# Redesigning a three-helix minibinder, one mutation at a time

The target is an HTH HARE-type domain-containing protein from Chloroflexota.

Target sequence: MKEILESRINLLRSQLADIEQRRDYVQAQLRLLEDIAQLLEKYPTLGEGLVGLFRQTTMPRRRRTRELVNALMDVLKTSPQGMELEAIRKALLERGIQVPGKNEQMQRARLTLIFRKNQDLFQRVRRGVYQLKV

Starting design, a minibinder: MDPEAVEAFKDLIEDAFWPAFDELVNADIDADELARLMEAAFDNFYETFLTVARKNGIQSAEEIFEEVAEEYREVARDLVEEKRRREARS

Backbone model:
């Protein structure tokens, strides 16, 4: 009985800490965006490209990069010697995993950046070919 | 320094680059003009984000922006190089 209660209490404390981190992130992002909006209102020519940016479909799902990294690991496990970038992109799509980017070229560019940012998990065999790091 | 504020700042910088790249890559412009417009975008983002970062007390904002921007400069160079290769095949 006490062990079950303590376990539930610890879970709730962990959940609360996660919520507080989330709130802090959102508050910071909100303050930054409000200040950008004021700056662009004061200097409209400065932010011509930026205003369109925040209205376009850059989704607040950038934090879903961790899910995409996990999916990339799953795809590359099936071909230990490596896969070409376009084959990786198609394999993600066949699994129903969304790859950000307006077209094939931009989707490949996004995947390439993910590989560059996660060289502890992935390595480049040759141009356009990636594998899991041993 | 507040790690959540730094993460939010980095995410906003990245949010700026991708739609700009999408628009420029799909525009009816040659590779030289694409390179020029990308450099202009980097300059514009630098001024805007550092102004806002200073107002919000984000320490080392110049270093943070440069770190993020360097990765996106590599993306921009790759996109320009791809366009130049396509033009040379004509």
């Amino acid at each position: 009985m006490k062990e079950i209660l303590e376990s539930r209490i610890n879970l709730l404390r962990s959940q609360l800490a996660d919520i507080e981190q989330r709130r802090d992130y959102v508050q910071a992002q909100l303050r930054l965006l409000e200040d950008i909006a004021q700056l662009l209102e004061k200097y409209p020519t400065l932010g011509e490209g930026l205003v369109g940016l925040f209205r376009q479909t850059t989704m607040p799902r950038r934090r879903r990069t961790r899910e995409l990294v996990n999916a990339l690991m799953d795809v590359l496990k099936t071909s230990p010697q490596g896969m070409e970038l376009e084959a990786i992109r198609k394999a993600l799509l066949e699994r129903g995993i969304q790859v950000p980017g307006k077209n094939e070229q931009m989707q490949r560019a996004r995947l390439t950046l993910i590989f560059r940012k996660n060289q502890d998990l992935f390595q480049r065999v040759r141009r356009g070919v990636y594998q899991l790091k041993v | 320094m507040d790690p959540e504020a730094v993460e939010a700042f980095k995410d906003l910088i990245e949010d700026a680059f991708w739609p700009a790249f999408d628009e420029l890559v799909n525009a009816d412009i040659d590779a030289d003009e694409l390179a020029r417009l990308m450099e202009a975008a980097f300059d514009n983002f630098y001024e805007t984000f550092l102004t806002v970062a200073r107002k919000n007390g984000i320490q080392s904002a110049e270093e943070i922006f440069e770190e993020v921007a360097e990765e996106y400069r590599e993306v921009a160079r790759d996109l320009v190089e791809e366009k130049r290769r396509r033009e040379a095949r004509s």

The structures and binding effects described here were all computed, none of them measured.

## Glu23Thr

Glu23 sits on the binder's first helix, and the starting design is the first parent. What happens if this acid becomes a small, uncharged threonine?

The mutation is predicted to be harmful, so Glu23 stays. In the parent, Glu23 has no steady contact with the target. With Thr23, the model no longer settles on a reliable way of docking the two proteins, so there are no new contacts to interpret. The contacts don't explain this loss.

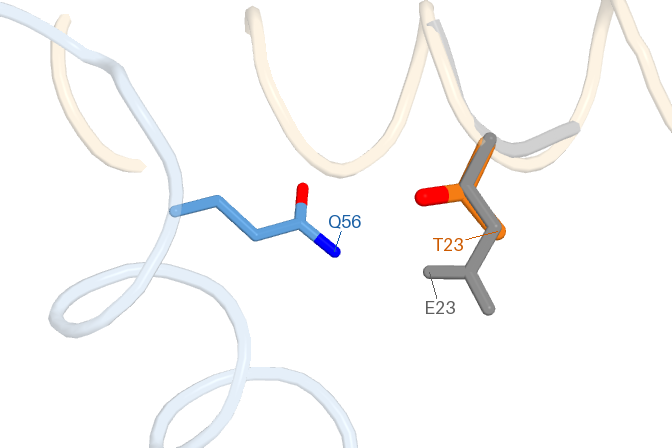
Glu23Thr on the binder, with the target's Gln56; the old side chain is gray, the new one orange and the target's residues blue. Dashes in these pictures mark polar contacts in a single prediction; the text goes by what most predictions agree on, which may be fewer bonds.

## Lys55Tyr

Lys55 is on the binder's second helix. Could a large aromatic tyrosine replace its positive charge?

This design is expected to be a weaker binder than the parent, and the lysine is kept. Lys55 packs against the target's Asp35, forms a salt bridge with it and hydrogen-bonds to Gln38. The tyrosine version has no dependable predicted pose, so its own contacts are unknown. A likely reason for the drop is that tyrosine carries no positive charge to pair with Asp35.

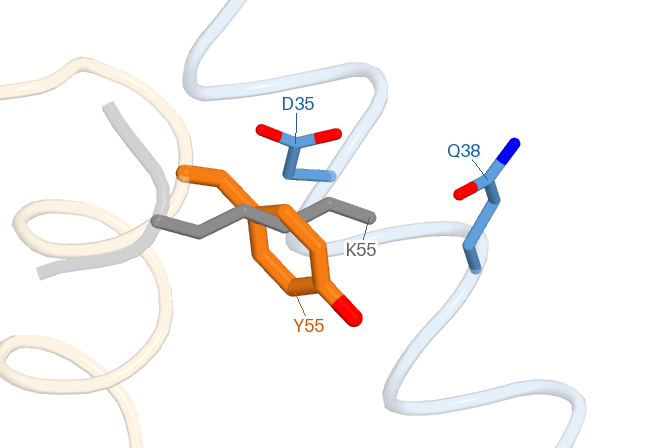
Lys55Tyr on the binder, shown with Asp35 and Gln38 of the target.

## Asn56Leu

Next door on the second helix is Asn56, a polar residue. Would a greasy leucine of similar size do better?

It is predicted to diminish binding, and the parent is unchanged. Asn56 does two jobs: it packs on the target's Leu32 and hydrogen-bonds to Asp35. Leucine could in principle suit Leu32, but its side chain cannot form hydrogen bonds, which probably counts against it beside Asp35. Here too the docked arrangement is uncertain, so the replacement's contacts can't be read.

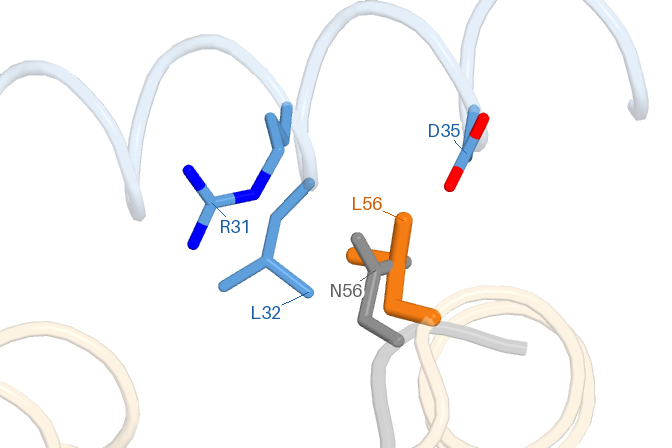
Asn56Leu on the binder, with the target's Arg31, Leu32 and Asp35.

## Leu79Ala

Leu79 lies on the third helix. How much does the interface depend on its bulk?

Very little, according to the prediction: trimming it to alanine is tolerated, with binding about level with the parent, which is retained. Leu79 packs on the target's Gln105 and Met106, while Ala79 has only a marginal touch with Gln105. Elsewhere, the binder's Glu82 loses a hydrogen bond to Gln105, but Glu23 gains a salt bridge with Lys102. That new charge pairing may offset some of the lost packing.

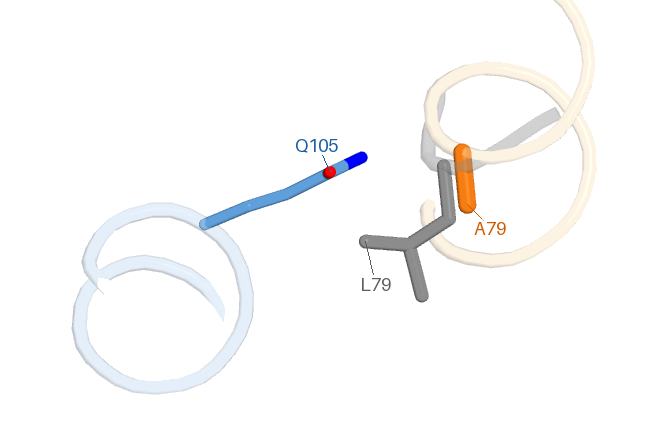
Leu79Ala on the binder, with Gln105 of the target.

## Thr48Ile

Thr48 is on the second helix, facing target leucines. What if it becomes isoleucine, which is larger and fully hydrophobic?

This one is predicted to be helpful, a plain gain, and Ile48 becomes part of the parent from here on. Thr48 packs on the target's Leu39 and Leu50. Ile48 keeps Leu39, gives up Leu50 and adds Ile36 and Leu46. The likely reason is that a greasier side chain suits this greasy surface better. Two other changes come with it: the binder's Asp15 gains a salt bridge with Arg64, while Asn44 loses its packing on Leu46.

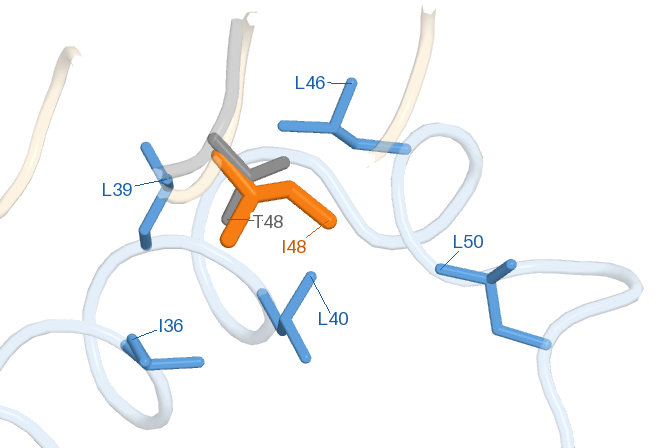
Thr48Ile on the binder, surrounded by Ile36, Leu39, Leu40, Leu46 and Leu50 of the target.

## Glu71Asp

Glu71, on the third helix, faces a positively charged part of the target. Does it matter if the acid is one carbon shorter?

The swap is predicted to be harmless, neither gaining nor losing much, and Glu71 remains. Glutamate packs on and pairs with the target's Lys117. Aspartate instead packs on Leu113 and Arg116 and forms its salt bridge with Arg116. Its neighbors on the binder shift too: Glu74 and Asp78 lose their salt bridges with Arg116, while Asp78 and Glu81 pick up Arg127. With several positive partners in reach, the acids can probably trade places at little cost.

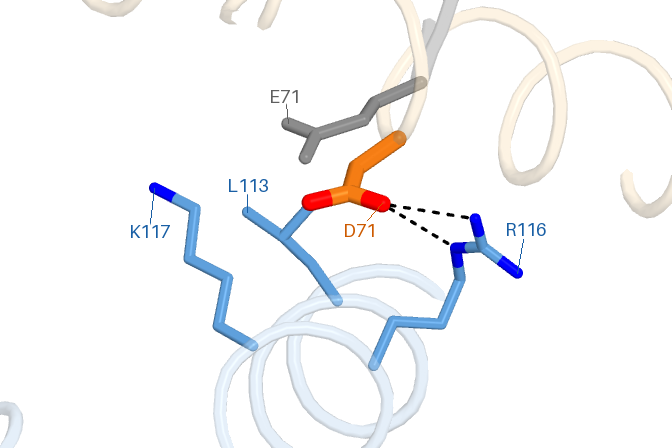
Glu71Asp on the binder, with the target's Leu113, Arg116 and Lys117.

## Ala8Phe

Ala8 is a small residue on the first helix, set against the target's Tyr25, Ala28 and Gln29. Is there room for a phenylalanine?

Apparently not: the mutation is predicted to be badly damaging, and alanine stays. Phe8 still packs on Gln29 and reaches Leu32 and Leu33, but it leaves Tyr25 and Ala28. Nearby, the binder's Glu4 loses its packing on Gln21 and Asp24, and Glu7 loses Tyr25. The new hydrophobic contacts don't make up for this, perhaps because the larger ring crowds a close fit.

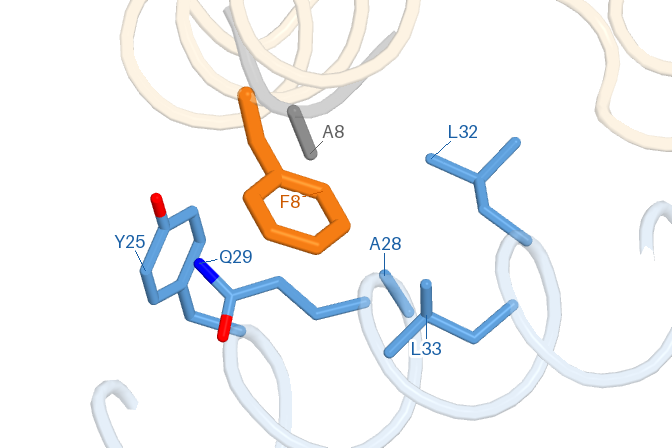
Ala8Phe on the binder, with Tyr25, Ala28, Gln29, Leu32 and Leu33 of the target.

## Ala8Arg

What about the same position with a long, positively charged arginine?

A large predicted loss follows, and Ala8 is kept again. Arg8 still packs on the target's Tyr25 and Ala28 but not on Gln29, and it gains no new partner. Other binder residues lose contacts as well: Glu4 with Gln21, Leu12 with Leu33, and Asp15 its salt bridge with Arg64. Size is again a plausible culprit, since arginine is far bulkier than alanine.

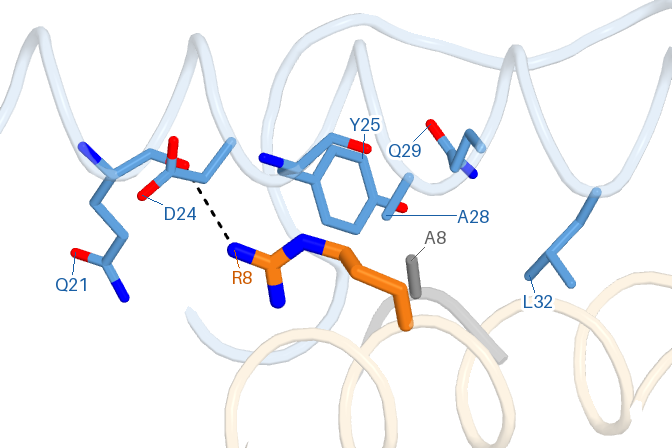
Ala8Arg on the binder, with the target's Gln21, Asp24, Tyr25, Ala28, Gln29 and Leu32.

## Arg85Lys

Arg85, on the third helix, sits near the target's Arg127, positive next to positive. Does exchanging it for lysine change anything?

It is predicted to make no real difference, and the parent keeps its arginine. Lys85 has the same charge and remains close to Arg127, so the unfavorable pairing is still there, which fits the flat result. The only other change is that the binder's Glu71 now packs on Leu113.

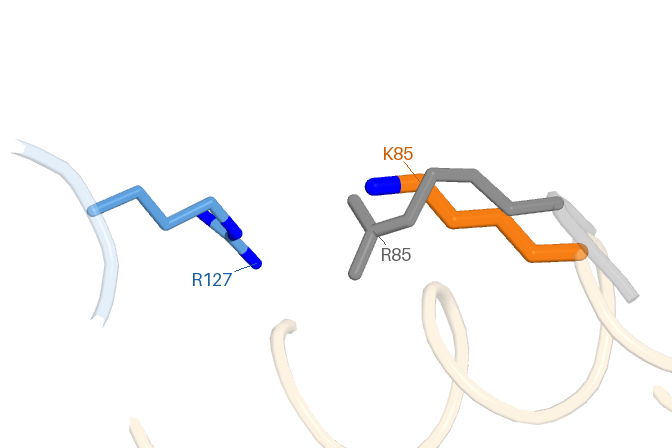
Arg85Lys on the binder, near Arg127 of the target.

## Pro19Ala

Pro19 falls within the first helix, against the target's Gly52. What does replacing it with alanine do?

It is predicted to boost binding by a wide margin, and Ala19 joins Ile48 in the parent. The direct contact hardly explains this, since both residues pack on Gly52. The changes are elsewhere: the binder's Asp22 gains a salt bridge with Arg110 and a hydrogen bond to the backbone of Lys102, and Asn44 packs on Leu46. One plausible reason is that proline fits poorly inside a helix, whereas alanine fits well.

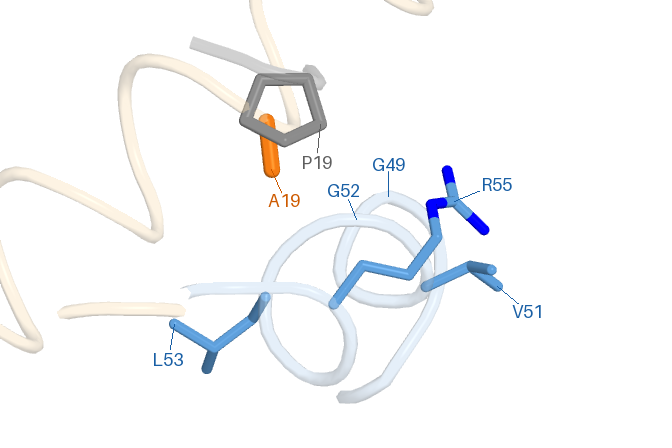
Pro19Ala on the binder, with the target's Gly49, Val51, Gly52, Leu53 and Arg55.

## Ala16Gly

Ala16, on the first helix, lies near the target's Leu50 and Leu53. Can it lose even its methyl group?

Yes, as far as the model can tell: the mutation is tolerated, with predicted binding close to the parent's, though it isn't adopted. Both alanine and glycine make only slight contact with the two leucines, so there is little to lose here. Asp22 on the binder does lose its hydrogen bond to the backbone of Lys102, without a clear penalty.

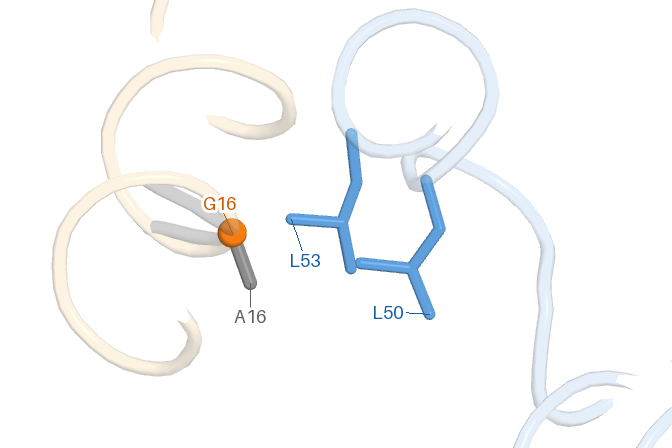
Ala16Gly on the binder, beside Leu50 and Leu53 of the target.

## Ala16Glu

And if position 16 grows instead, into a charged glutamate?

This version is expected to be a weaker binder, so alanine holds its place. Glu16 drops the light contact with the target's Leu50 and Leu53 and packs on Phe54. The binder also loses Asp22's hydrogen bond to the backbone of Lys102 and Asn44's packing on Leu46. A longer, charged side chain is probably a poor match for such hydrophobic surroundings.

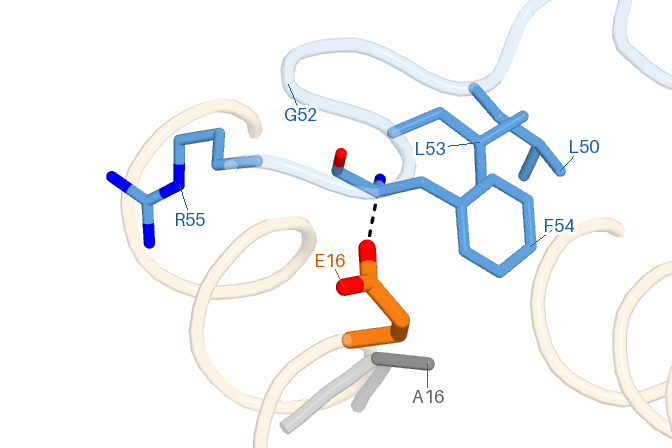
Ala16Glu on the binder, with the target's Leu50, Gly52, Leu53, Phe54 and Arg55.

## Glu4Ala

Glu4, near the start of the first helix, packs on the target's Gln21, Asp24 and Tyr25. Is the acid needed?

Removing it is predicted to be harmless, with no clear gain, and the parent stands. Ala4 keeps only the packing on Asp24. What glutamate offers in contact it may partly give back in charge, because it sits close to Asp24, which is also negative. Alanine loses the packing and the repulsion together.

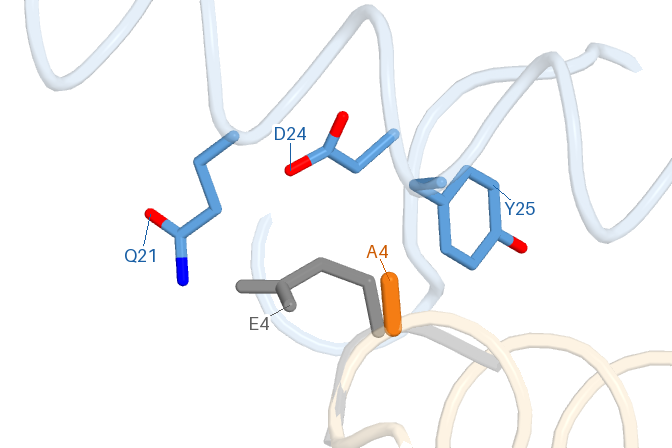
Glu4Ala on the binder, with Gln21, Asp24 and Tyr25 of the target.

## Val25Asp

Val25, toward the end of the first helix, packs on the target's Met106. Could an acid work there?

It is predicted to be tolerated, about equal to the parent, and valine stays. Asp25 still packs on Met106 and adds hydrogen bonds to Asn103 and Gln105. In exchange, the binder's Asp22 loses both its salt bridge with Arg110 and its hydrogen bond to the backbone of Lys102, and Glu82 loses its hydrogen bond to Gln105. The polar gains and losses may roughly cancel.

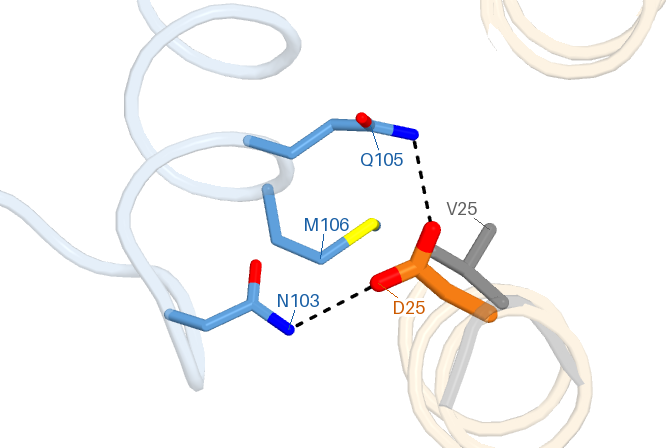
Val25Asp on the binder, with the target's Asn103, Gln105 and Met106.

## Trp18Asp

Trp18, in the first helix, is the binder's largest side chain at this interface. Can a small acid stand in for it?

Surprisingly, the prediction shows little change either way, and the tryptophan is retained. Trp18 packs on the target's Met106, Ala109, Arg110 and Leu113. Asp18 gives up most of that surface but forms salt bridges with Arg61 and Arg110. Asp22 loses its own link to Arg110, while Phe21 now packs on Met106. New charge pairing seems able to stand in for the lost aromatic packing.

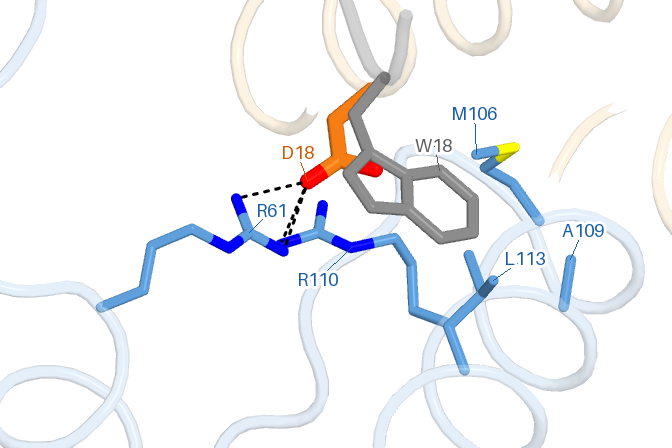
Trp18Asp on the binder, with Arg61, Met106, Ala109, Arg110 and Leu113 of the target.

## Ala8Leu

Back to position 8: is leucine, hydrophobic but without a ring or a charge, any easier to fit?

No. It is predicted to be strongly damaging, and the parent keeps Ala8. Leu8 retains every contact alanine had, with the target's Tyr25, Ala28 and Gln29, and adds Leu32. Yet around it, Glu4 loses Asp24, Glu7 loses its packing on Tyr25, and Asp11 loses its hydrogen bond to Tyr25. Extra bulk is what Phe, Arg and Leu have in common, so it is the likeliest problem.

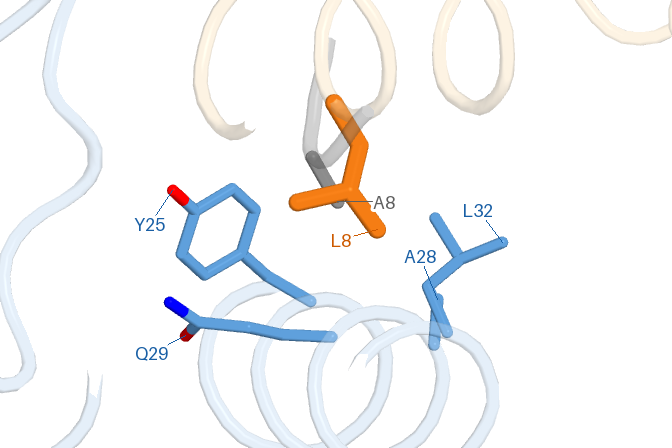
Ala8Leu on the binder, with the target's Tyr25, Ala28, Gln29 and Leu32.

## Asp22Glu

Asp22, on the first helix, touches the target's Lys102, Met106 and Arg110. Does a longer acid serve as well?

The change is predicted to be tolerated, with no meaningful shift, and aspartate remains. Glu22 keeps the packing on Lys102 and Met106 and the hydrogen bond to the backbone of Lys102. Only the salt bridge with Arg110 disappears, which suggests that this one link contributes little by itself.

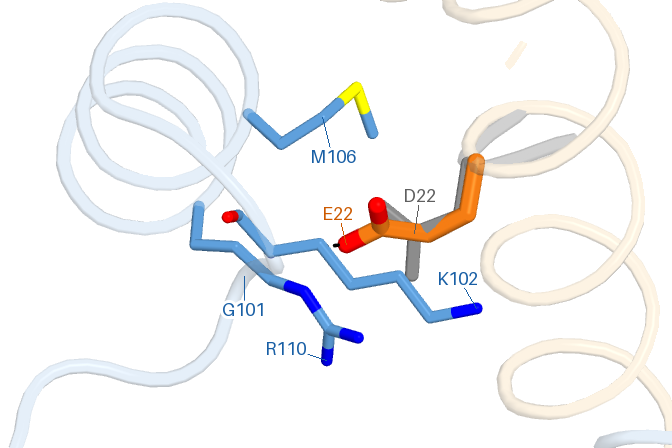
Asp22Glu on the binder, with Gly101, Lys102, Met106 and Arg110 of the target.

## Asp15Glu

Asp15, also on the first helix, pairs with the target's Arg61 and Arg64. Would the same charge on a longer side chain do?

Here the extra length comes with a predicted loss, and Asp15 is kept. Glu15 no longer forms either salt bridge or packs on Gln56, and packs on Met59 instead. The binder's Asp11 and Asp22 also lose hydrogen bonds to the backbone of Arg61 and Lys102, and Asp22 its salt bridge with Arg110. With the charge unchanged, the added length is the likely reason.

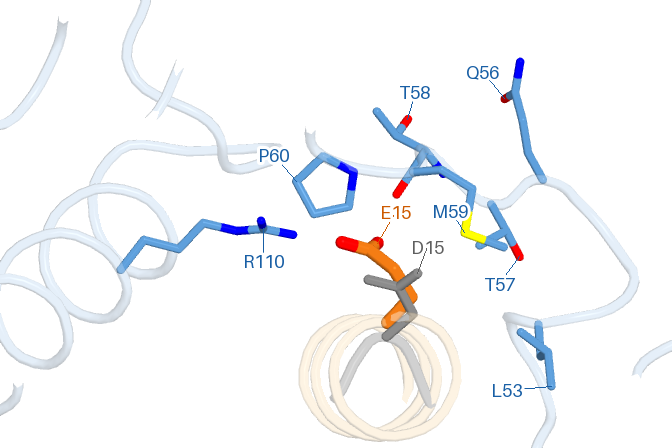
Asp15Glu on the binder, with the target's Leu53, Gln56, Thr57, Thr58, Met59, Pro60 and Arg110.

## The final design

The best design is the start plus Thr48Ile and Pro19Ala, and it is predicted to bind far better than the start.

Final sequence: MDPEAVEAFKDLIEDAFWAAFDELVNADIDADELARLMEAAFDNFYEIFLTVARKNGIQSAEEIFEEVAEEYREVARDLVEEKRRREARS

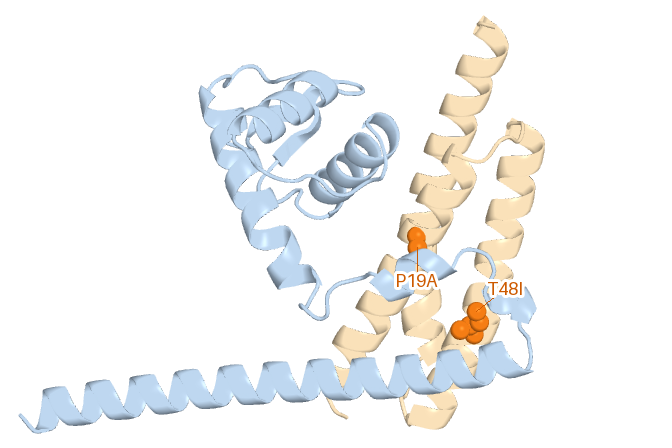
The whole final complex, with the target in pale blue, the binder in pale orange and the side chains that differ from the start as orange spheres.

## What this target wants from a binder

The predictions favor a hydrophobic side chain at position 48, where isoleucine meets the target's Ile36, Leu39 and Leu46. Beside that patch, they favor polar residues facing Asp35: Lys55 for its charge and Asn56 for its hydrogen bond. Neither tyrosine at 55 nor leucine at 56 holds up.

Position 8 calls for something small. Phenylalanine, arginine and leucine all bring large predicted losses, so bulk is best avoided against Tyr25, Ala28 and Gln29. Position 16 accepts alanine or glycine but not glutamate. At position 19, alanine is much preferred to proline, probably for the helix's sake more than for any direct contact.

The target's many arginines and lysines favor acids on the binder, but how exacting they are varies. Position 15 prefers aspartate to glutamate, whereas 22 and 71 accept either. Glu23 is also worth keeping, though its contacts don't say why.

Other positions are more forgiving. Glu4 and Leu79 can shrink to alanine, Val25 and Trp18 can become aspartate, and Arg85 can become lysine, all with little predicted change. Contact alone is therefore a poor guide to importance here. Many other contact residues, such as Phe9, Leu12 and Phe45, were never varied, so their weight remains open.